# Shaping a minibinder against a bleomycin resistance protein

The target is a bleomycin resistance protein from Ferrovibrio sp., possibly a single domain of it.

Target sequence: MSLLHAIPILPCRNLDRTQDFFAALGFALRGRYPDYLILSRNGQELHFALSETPEYTFDVAANCAGAYLRVADADALHAAWIGQTRLWQQDARIAGSVENKPWGQREFHFLDPDRNLFRIGQAITP

The site spans strands carrying H109, L111, R115, L117 and R119. Around them lie loop residues, including C64, R93, P102 and W103, and a helical stretch with V60 and A61.

The starting binder has 83 residues: GALERRDADLQRRLREAKAFLKRALAEQKDIKRQLAEGAGLSKKERLDLVSDLPITTQDIGFVREAIPSFKTQIVEVQAAIAQ

The two are predicted to dock like this:
């Protein structure tokens, strides 16, 4: 029996803010519930669970959540995303360049509004 | 020939990976030092350093995985050249 997909489920403090942020990155709304958000791009899903409630405060400085997204063209995504300067404020940021890494990936990273770490990698063909 | 070119490429990639690992370890040590000393860091500066730690941890992990893979491939290519 085979696995099909692995889907990141990430914390967020504000579902509207996360939905708007990822819409600007080309992710479409697939499902929205009072405490849960499902986004997709090219059939690949990201889920977000509301992690700030009256019972507990989400500590963004302690957030270790993230995802590694493998992509066809890291340079094109980086160019499209870094130019949207309004996104990269407060807790969100994007790496200034795309770099070839010794592990065979051409990569950059970004932090979303809750400082979830997204690593974006394109395989370097020999 | 093709085997000698692959050997040279693998040797270059191994050198680059080792150099990257040394730099990544030094960077992570410096981030930890700055966070431990703490004085004079703005809230933003501290949060950025905290966010940089997992980036360096992941980089170190990936390159540590790549290094033995390159070493194994070099042994295999050199054995093939010797035949």
């Amino acid at each position: 029996m085979s696995l099909l997909h692995a889907i990141p489920i990430l914390p967020c403090r504000n579902l509207d803010r996360t939905q708007d942020f990822f819409a600007a990155l080309g992710f479409a709304l697939r499902g929205r519930y009072p405490d849960y958000l499902i986004l997709s791009r090219n059939g690949q899903e990201l889920h977000f669970a509301l992690s700030e409630t009256p019972e507990y405060t989400f500590d963004v400085a302690a957030n270790c959540a993230g995802a590694y997204l493998r992509v066809a063209d890291a340079d094109a995504l980086h160019a499209a995303w870094i130019g949207q300067t309004r996104l990269w404020q407060q807790d969100a940021r994007i790496a200034g360049s795309v770099e070839n890494k010794p592990w065979g990936q051409r990569e950059f990273h970004f932090l979303d509004p809750d400082r979830n770490l997204f690593r974006i990698g394109q395989a370097i063909t020999p | 020939g093709a085997l000698e070119r692959r050997d040279a490429d693998l040797q270059r990639r191994l050198r680059e990976a080792k150099a990257f690992l040394k730099r990544a370890l030094a960077e992570q040590k410096d981030i930890k030092r700055q966070l431990a000393e703490g004085a004079g860091l703005s809230k933003k500066e501290r949060l950025d350093l905290v966010s940089d730690l997992p980036i360096t941890t992941q980089d170190i992990g990936f390159v540590r995985e790549a290094i033995p893979s390159f070493k194994t491939q070099i042994v295999e290519v050199q054995a093939a050249i010797a035949q």

Each step applies swaps to the current lead, the best design so far. All structures and binding outcomes here are computer predictions, with nothing measured.

## Helix 2 and its neighbours

Step 1 is L47K+F70H, both on helix 2. Binder L47 rests against target A61 and makes a backbone hydrogen bond to target R115, while binder F70 grazes target P102. The variant's predicted affinity decreases. K47 forms a salt bridge with target D91, which may be poor compensation for losing the leucine's contacts.

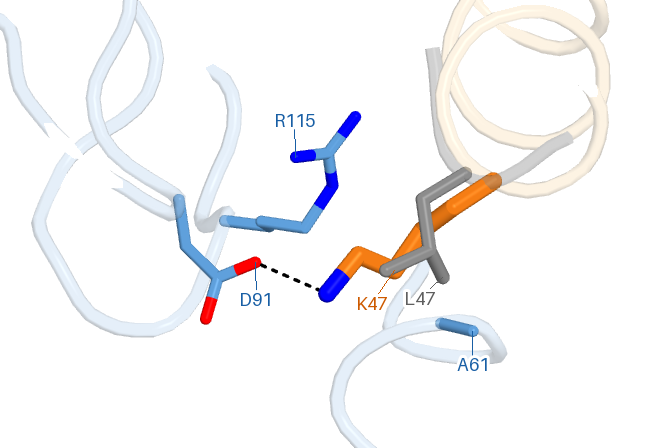
L47K is shown with the old side chain in gray, the new in orange, and target A61, D91 and R115 in blue. The close-ups each come from a single predicted structure, whose polar contacts are dashed; a bond that most other predictions lack is treated as absent in the text.

Step 2 is A17M+F62L. On helix 1, A17 brushes target P102; on helix 2, F62 lies against target Y68, W103 and R119. The pair appears detrimental to modelled binding. M17 settles against P102 and L62 keeps the ring's partners, so the contacts leave the decline unexplained.

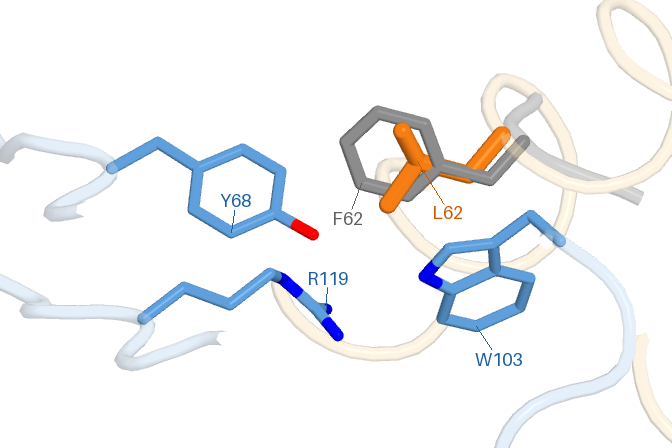
F62L is shown beside target Y68, W103 and R119.

Step 3, I55A+F62Y, changes that ring along with binder I55, which contacts target H109 and L117 and makes a backbone hydrogen bond to target R119. As a result, predicted affinity decreases. Y62 retains the ring's neighbours, but A55 only skims L117 and R119. Alanine is probably too small to cover this strand surface.

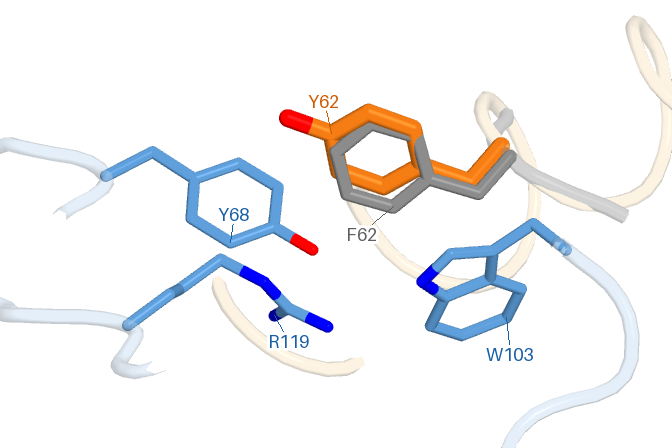
F62Y is drawn with target Y68, W103 and R119.

Step 4, I55R+V63G, replaces the same isoleucine and binder V63, which sits against target P102 and W103. Computed affinity for the target falls. R55 still meets target H109 and L117 but loses the hydrogen bond, and G63 hardly reaches W103. Glycine removes nonpolar surface and may loosen the helix.

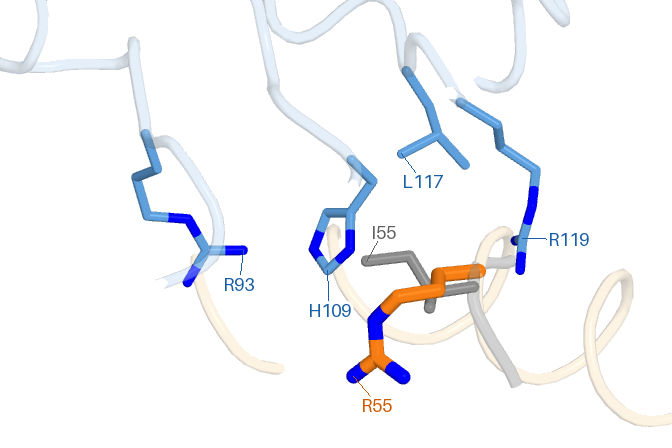
I55R appears among target R93, H109, L117 and R119.

Step 5 is V50F+V63M. Binder V50 only grazes target A61, whereas binder V63 leans on target P102 and W103. These swaps appear strongly detrimental to predicted binding. Both new residues keep those contacts, but binder P54 leaves target L117 and binder I55 loses its hydrogen bond. The extra bulk may shift the helix.

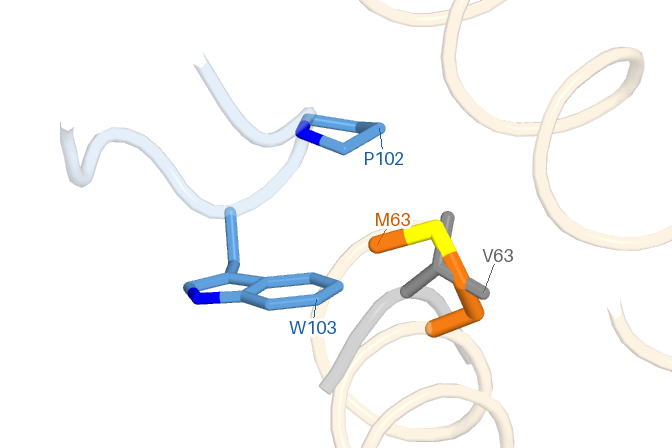
V63M is shown with target P102 and W103.

Step 6, I55L+F62L, puts leucine where isoleucine meets target H109 and L117 and where phenylalanine meets target Y68, W103 and R119. With this change, expected affinity drops. The leucines retain those partners, but position 55 loses its hydrogen bond and binder D52 its salt bridge to target R93. Shape seems to matter even among nonpolar side chains.

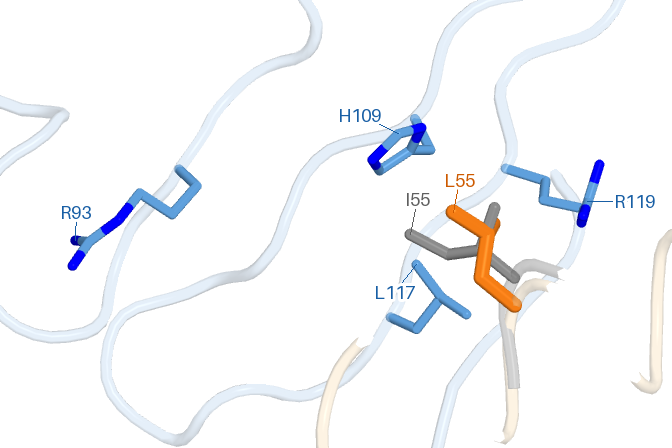
I55L is drawn beside target R93, H109, L117 and R119.

## Around target W103 and R119

Step 7 is Q58D+F62E. Binder Q58 hydrogen-bonds to target R119, which binder F62 also touches. The variant's modelled affinity decreases. D58 gains a salt bridge to R119, but E62 keeps only target W103, and binder I55 loses its hydrogen bond. The added charge pairing apparently cannot replace what is lost.

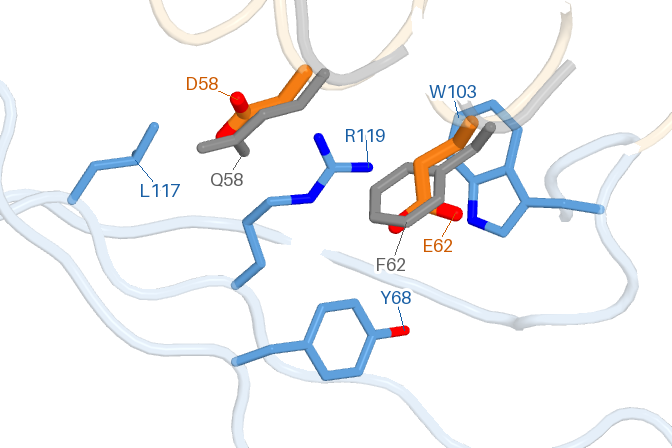
Q58D+F62E is shown with target Y68, W103, L117 and R119.

Step 8 is F20D+D59A. On helix 1, F20 covers target P102 and W103. Binder D59 touches W103 and forms a salt bridge with target R119, close to the like charge of target E107. The combination appears severely detrimental to predicted binding. No reliable bound arrangement emerges, plausibly because nonpolar packing and a salt bridge are removed together.

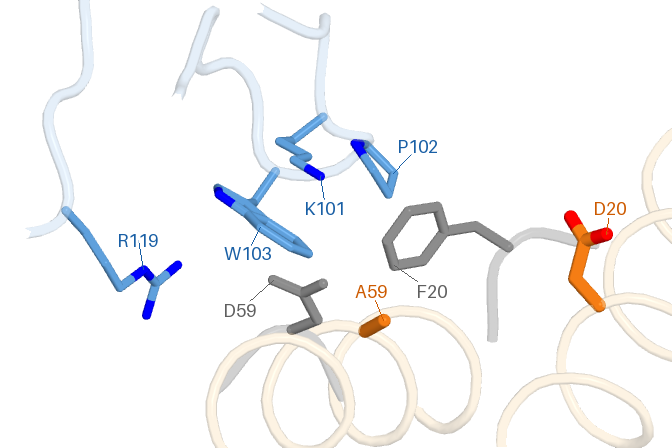
F20D+D59A is drawn with target K101, P102, W103 and R119.

Step 9, F20Q+I55Y, replaces the ring over target P102 and W103 and the isoleucine over target H109 and L117. As a result, computed affinity declines. Y55 keeps the backbone hydrogen bond and bonds to target K101, but trades packing against L117 for target R119. Q20 loses W103. The lost nonpolar contacts may outweigh the gains.

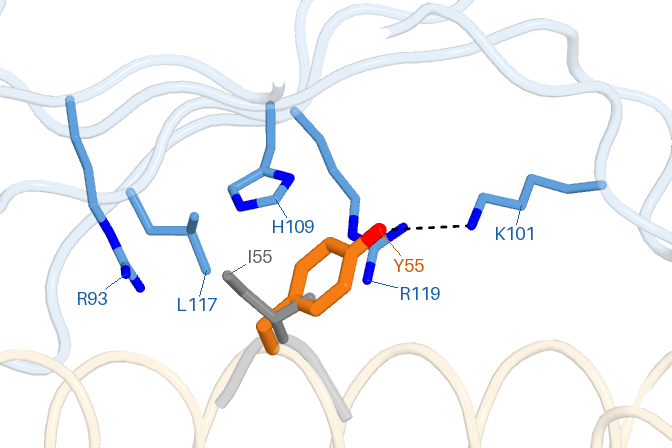
I55Y appears with target R93, K101, H109, L117 and R119.

Step 10, F20R+V50I, changes the same ring and the valine that brushes target A61. Predicted affinity for the target decreases. I50 meets A61 more fully, but R20 loses target W103 and brings a positive charge near target K101, where repulsion is likely.

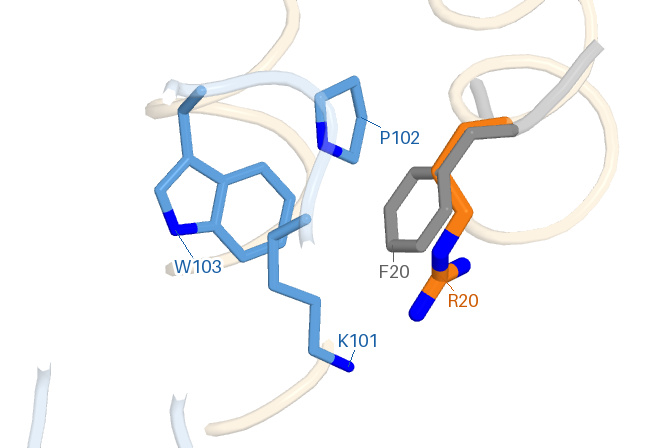
F20R is shown beside target K101, P102 and W103.

## Along target R93, R115 and L117

Step 11 is S51Y+F70V. Binder S51 hydrogen-bonds to target R115, and binder F70 lightly touches target P102. The pair appears detrimental to modelled binding. Y51 contacts target V60, A61, L111 and R115 and bonds to the backbone of V60 and A61, while V70 has no stable partner. Losing the serine's bond, and binder P54's contact with target L117, may cost more than tyrosine adds.

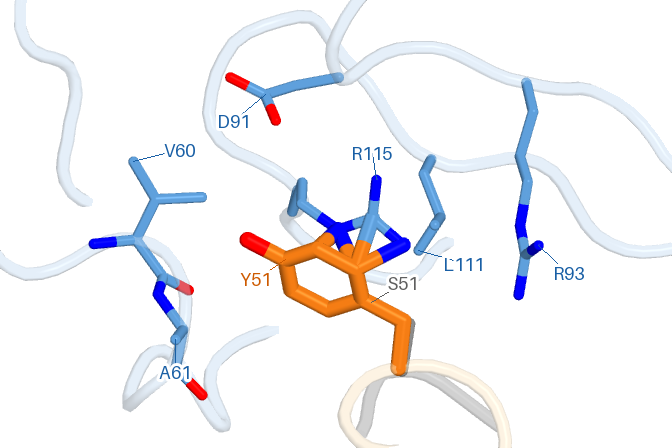
S51Y is drawn among target V60, A61, D91, R93, L111 and R115.

Step 12 is P54W+V63W. The proline rests on target L117, and the valine on target P102 and W103. With these swaps, predicted affinity falls sharply. The binder cannot be placed with confidence; perhaps the tryptophans are too bulky for this face of the helix.

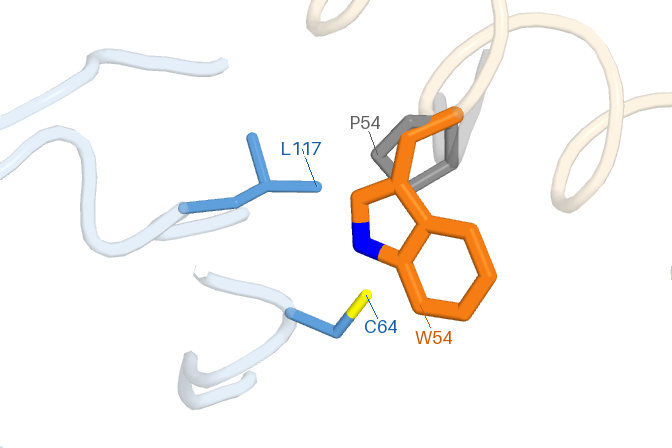
P54W is shown with target C64 and L117.

Step 13 is A17V+D52P. Binder A17 skims target P102, while binder D52 pairs with the charge of target R93. The variant's expected affinity decreases greatly, and no dependable complex emerges. Proline cannot make that salt bridge and lacks the backbone NH used in helical hydrogen bonding, so it may also distort helix 2.

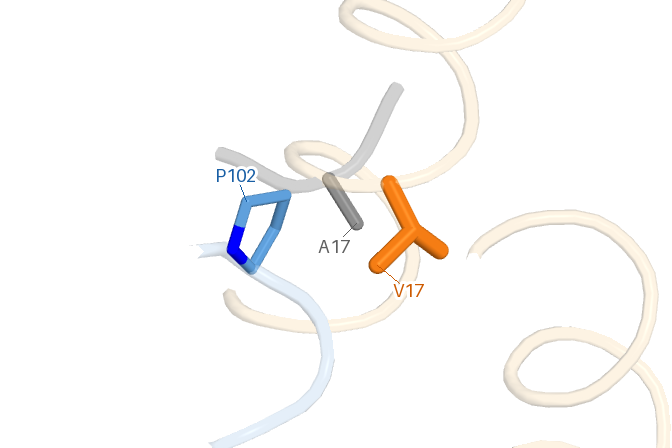
A17V is drawn next to target P102.

Step 14 is V50A+P54L. Binder V50 makes glancing contact with target A61, and binder P54 lies against target L117. The pair appears beneficial to predicted binding, and this variant replaces the starting design as the current lead. A50 still grazes A61, L54 reaches target C64 as well as L117, and binder L47 gains target V60. Leucine may fill the space better, and both new residues favor helices, so either could contribute.

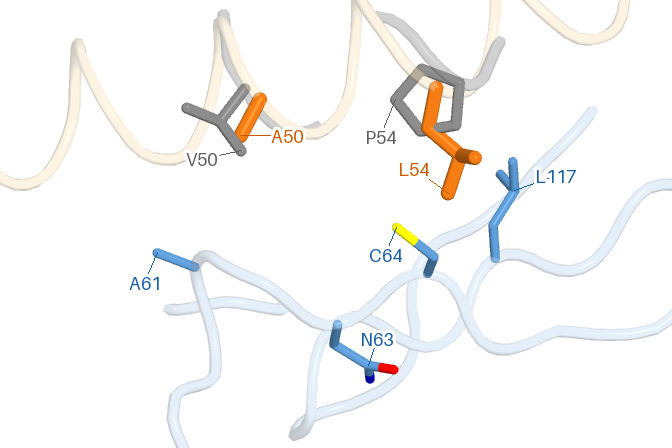
V50A+P54L is shown with target A61, N63, C64 and L117.

Step 15 is K32L+L54Q. On helix 1, K32 has no lasting target contact, while binder L54 touches target C64 and L117. After these swaps, computed affinity roughly holds, and the current lead stays. L32 remains out of contact. Q54 keeps the leucine's partners and bonds to the C64 backbone, although binder L47 loses its bond to target R115. Reach may matter more than polarity at position 54.

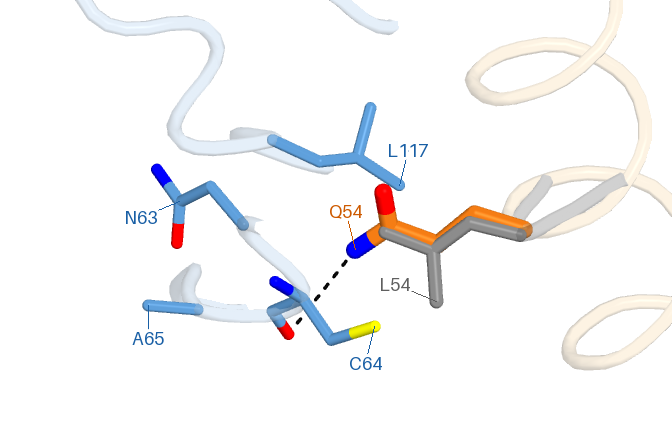
L54Q appears beside target N63, C64, A65 and L117.

## The ends of the helix 2 contact surface

Step 16 is F62M+A66F. Binder F62 contacts target Y68, W103 and R119, and binder A66 also meets W103. The variant's predicted affinity increases, and both swaps join the current lead. M62 gives up Y68 but keeps the other partners, while F66 lies against W103. A ring probably covers more of the tryptophan than alanine can, though this step does not separate the swaps.

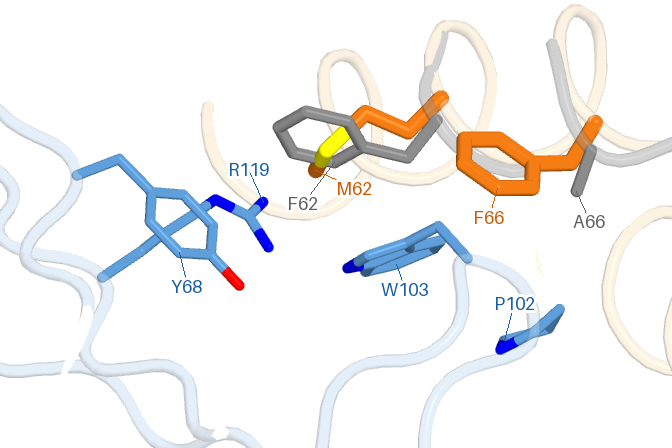
F62M+A66F is drawn with target Y68, P102, W103 and R119.

Step 17 is R13I+L47I. On helix 1, R13 has no persistent target partner. Binder L47 now touches target V60, A61 and R115, with a backbone hydrogen bond to R115. As a result of these swaps, modelled affinity drops steeply. I47 keeps only A61, binder D48 loses its salt bridge to R115, and binder S51 leaves target L111. Branching nearer the backbone may unseat this region, though I13, still out of contact, could affect the binder's fold.

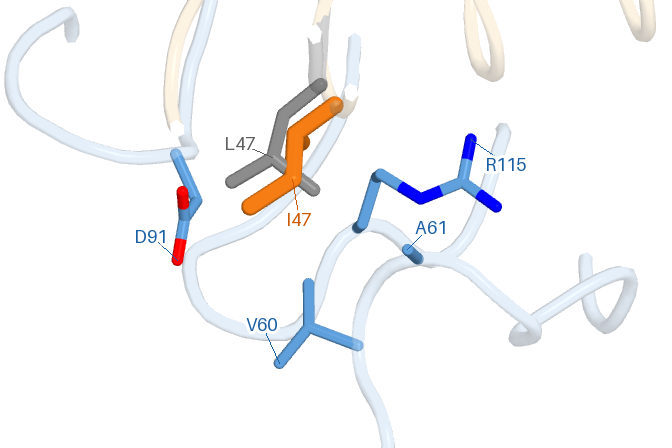
L47I is shown among target V60, A61, D91 and R115.

Step 18 is M62F+P68A. Binder M62 rests on target W103 and R119, while binder P68 makes no regular target contact. The pair appears largely inconsequential for predicted binding, so the current lead stays. F62 regains target Y68, and binder A68 remains off the interface. This suggests that A66F supplies the gain in step 16, unless P68A masks a difference.

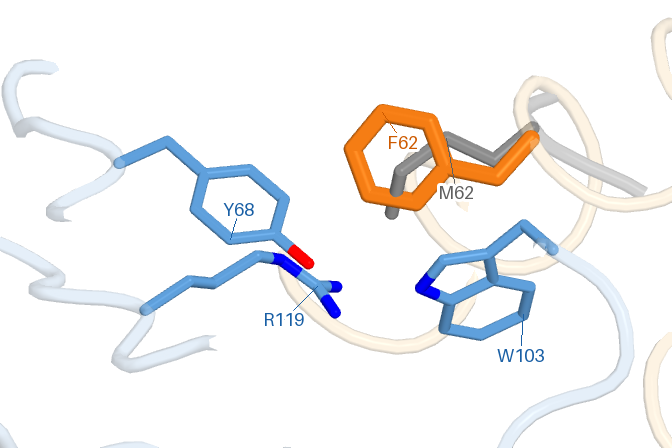
M62F is drawn beside target Y68, W103 and R119.

## The whole interface

The best design carries V50A+P54L+F62M+A66F. It is predicted to bind far better than the start, with a confidently modelled interface.

Final sequence: GALERRDADLQRRLREAKAFLKRALAEQKDIKRQLAEGAGLSKKERLDLASDLLITTQDIGMVREFIPSFKTQIVEVQAAIAQ

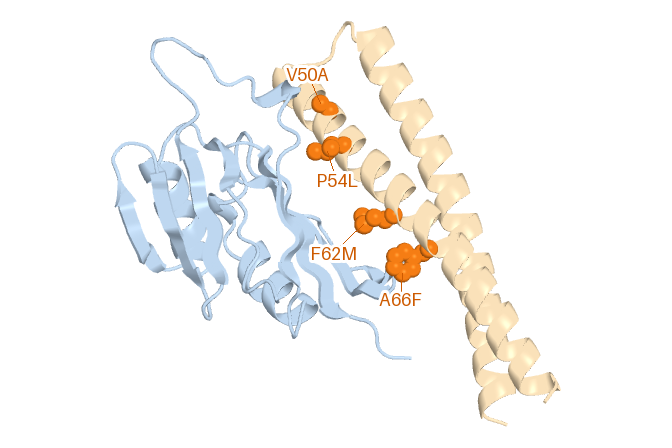
The final complex shows the target in pale blue and the binder in pale orange, with side chains that differ from the start as orange spheres.

The predictions favor nonpolar cover for the target's P102 and W103 loop, supplied by binder F20, a compact V63, an aromatic F66, and methionine or phenylalanine at 62. They also favor binder L47 against target V60, A61 and R115, and binder I55 against target H109 and L117. Leucine or glutamine at binder position 54, alongside a small A50, suits target C64 and L117.

The favored designs also keep polar partners for the target's arginines. Binder D48 and D52 meet target R93, binder D48 and S51 meet target R115, and binder Q58 and D59 meet target R119.

Because the swaps come in pairs, individual cautions are tentative. The predictions disfavor designs with polar or charged residues at binder position 20, replacements for L47 or I55, glycine or bulky residues at 63, proline at 52, or alanine at 59. They favor adding contact where the existing packing and hydrogen bonds stay intact.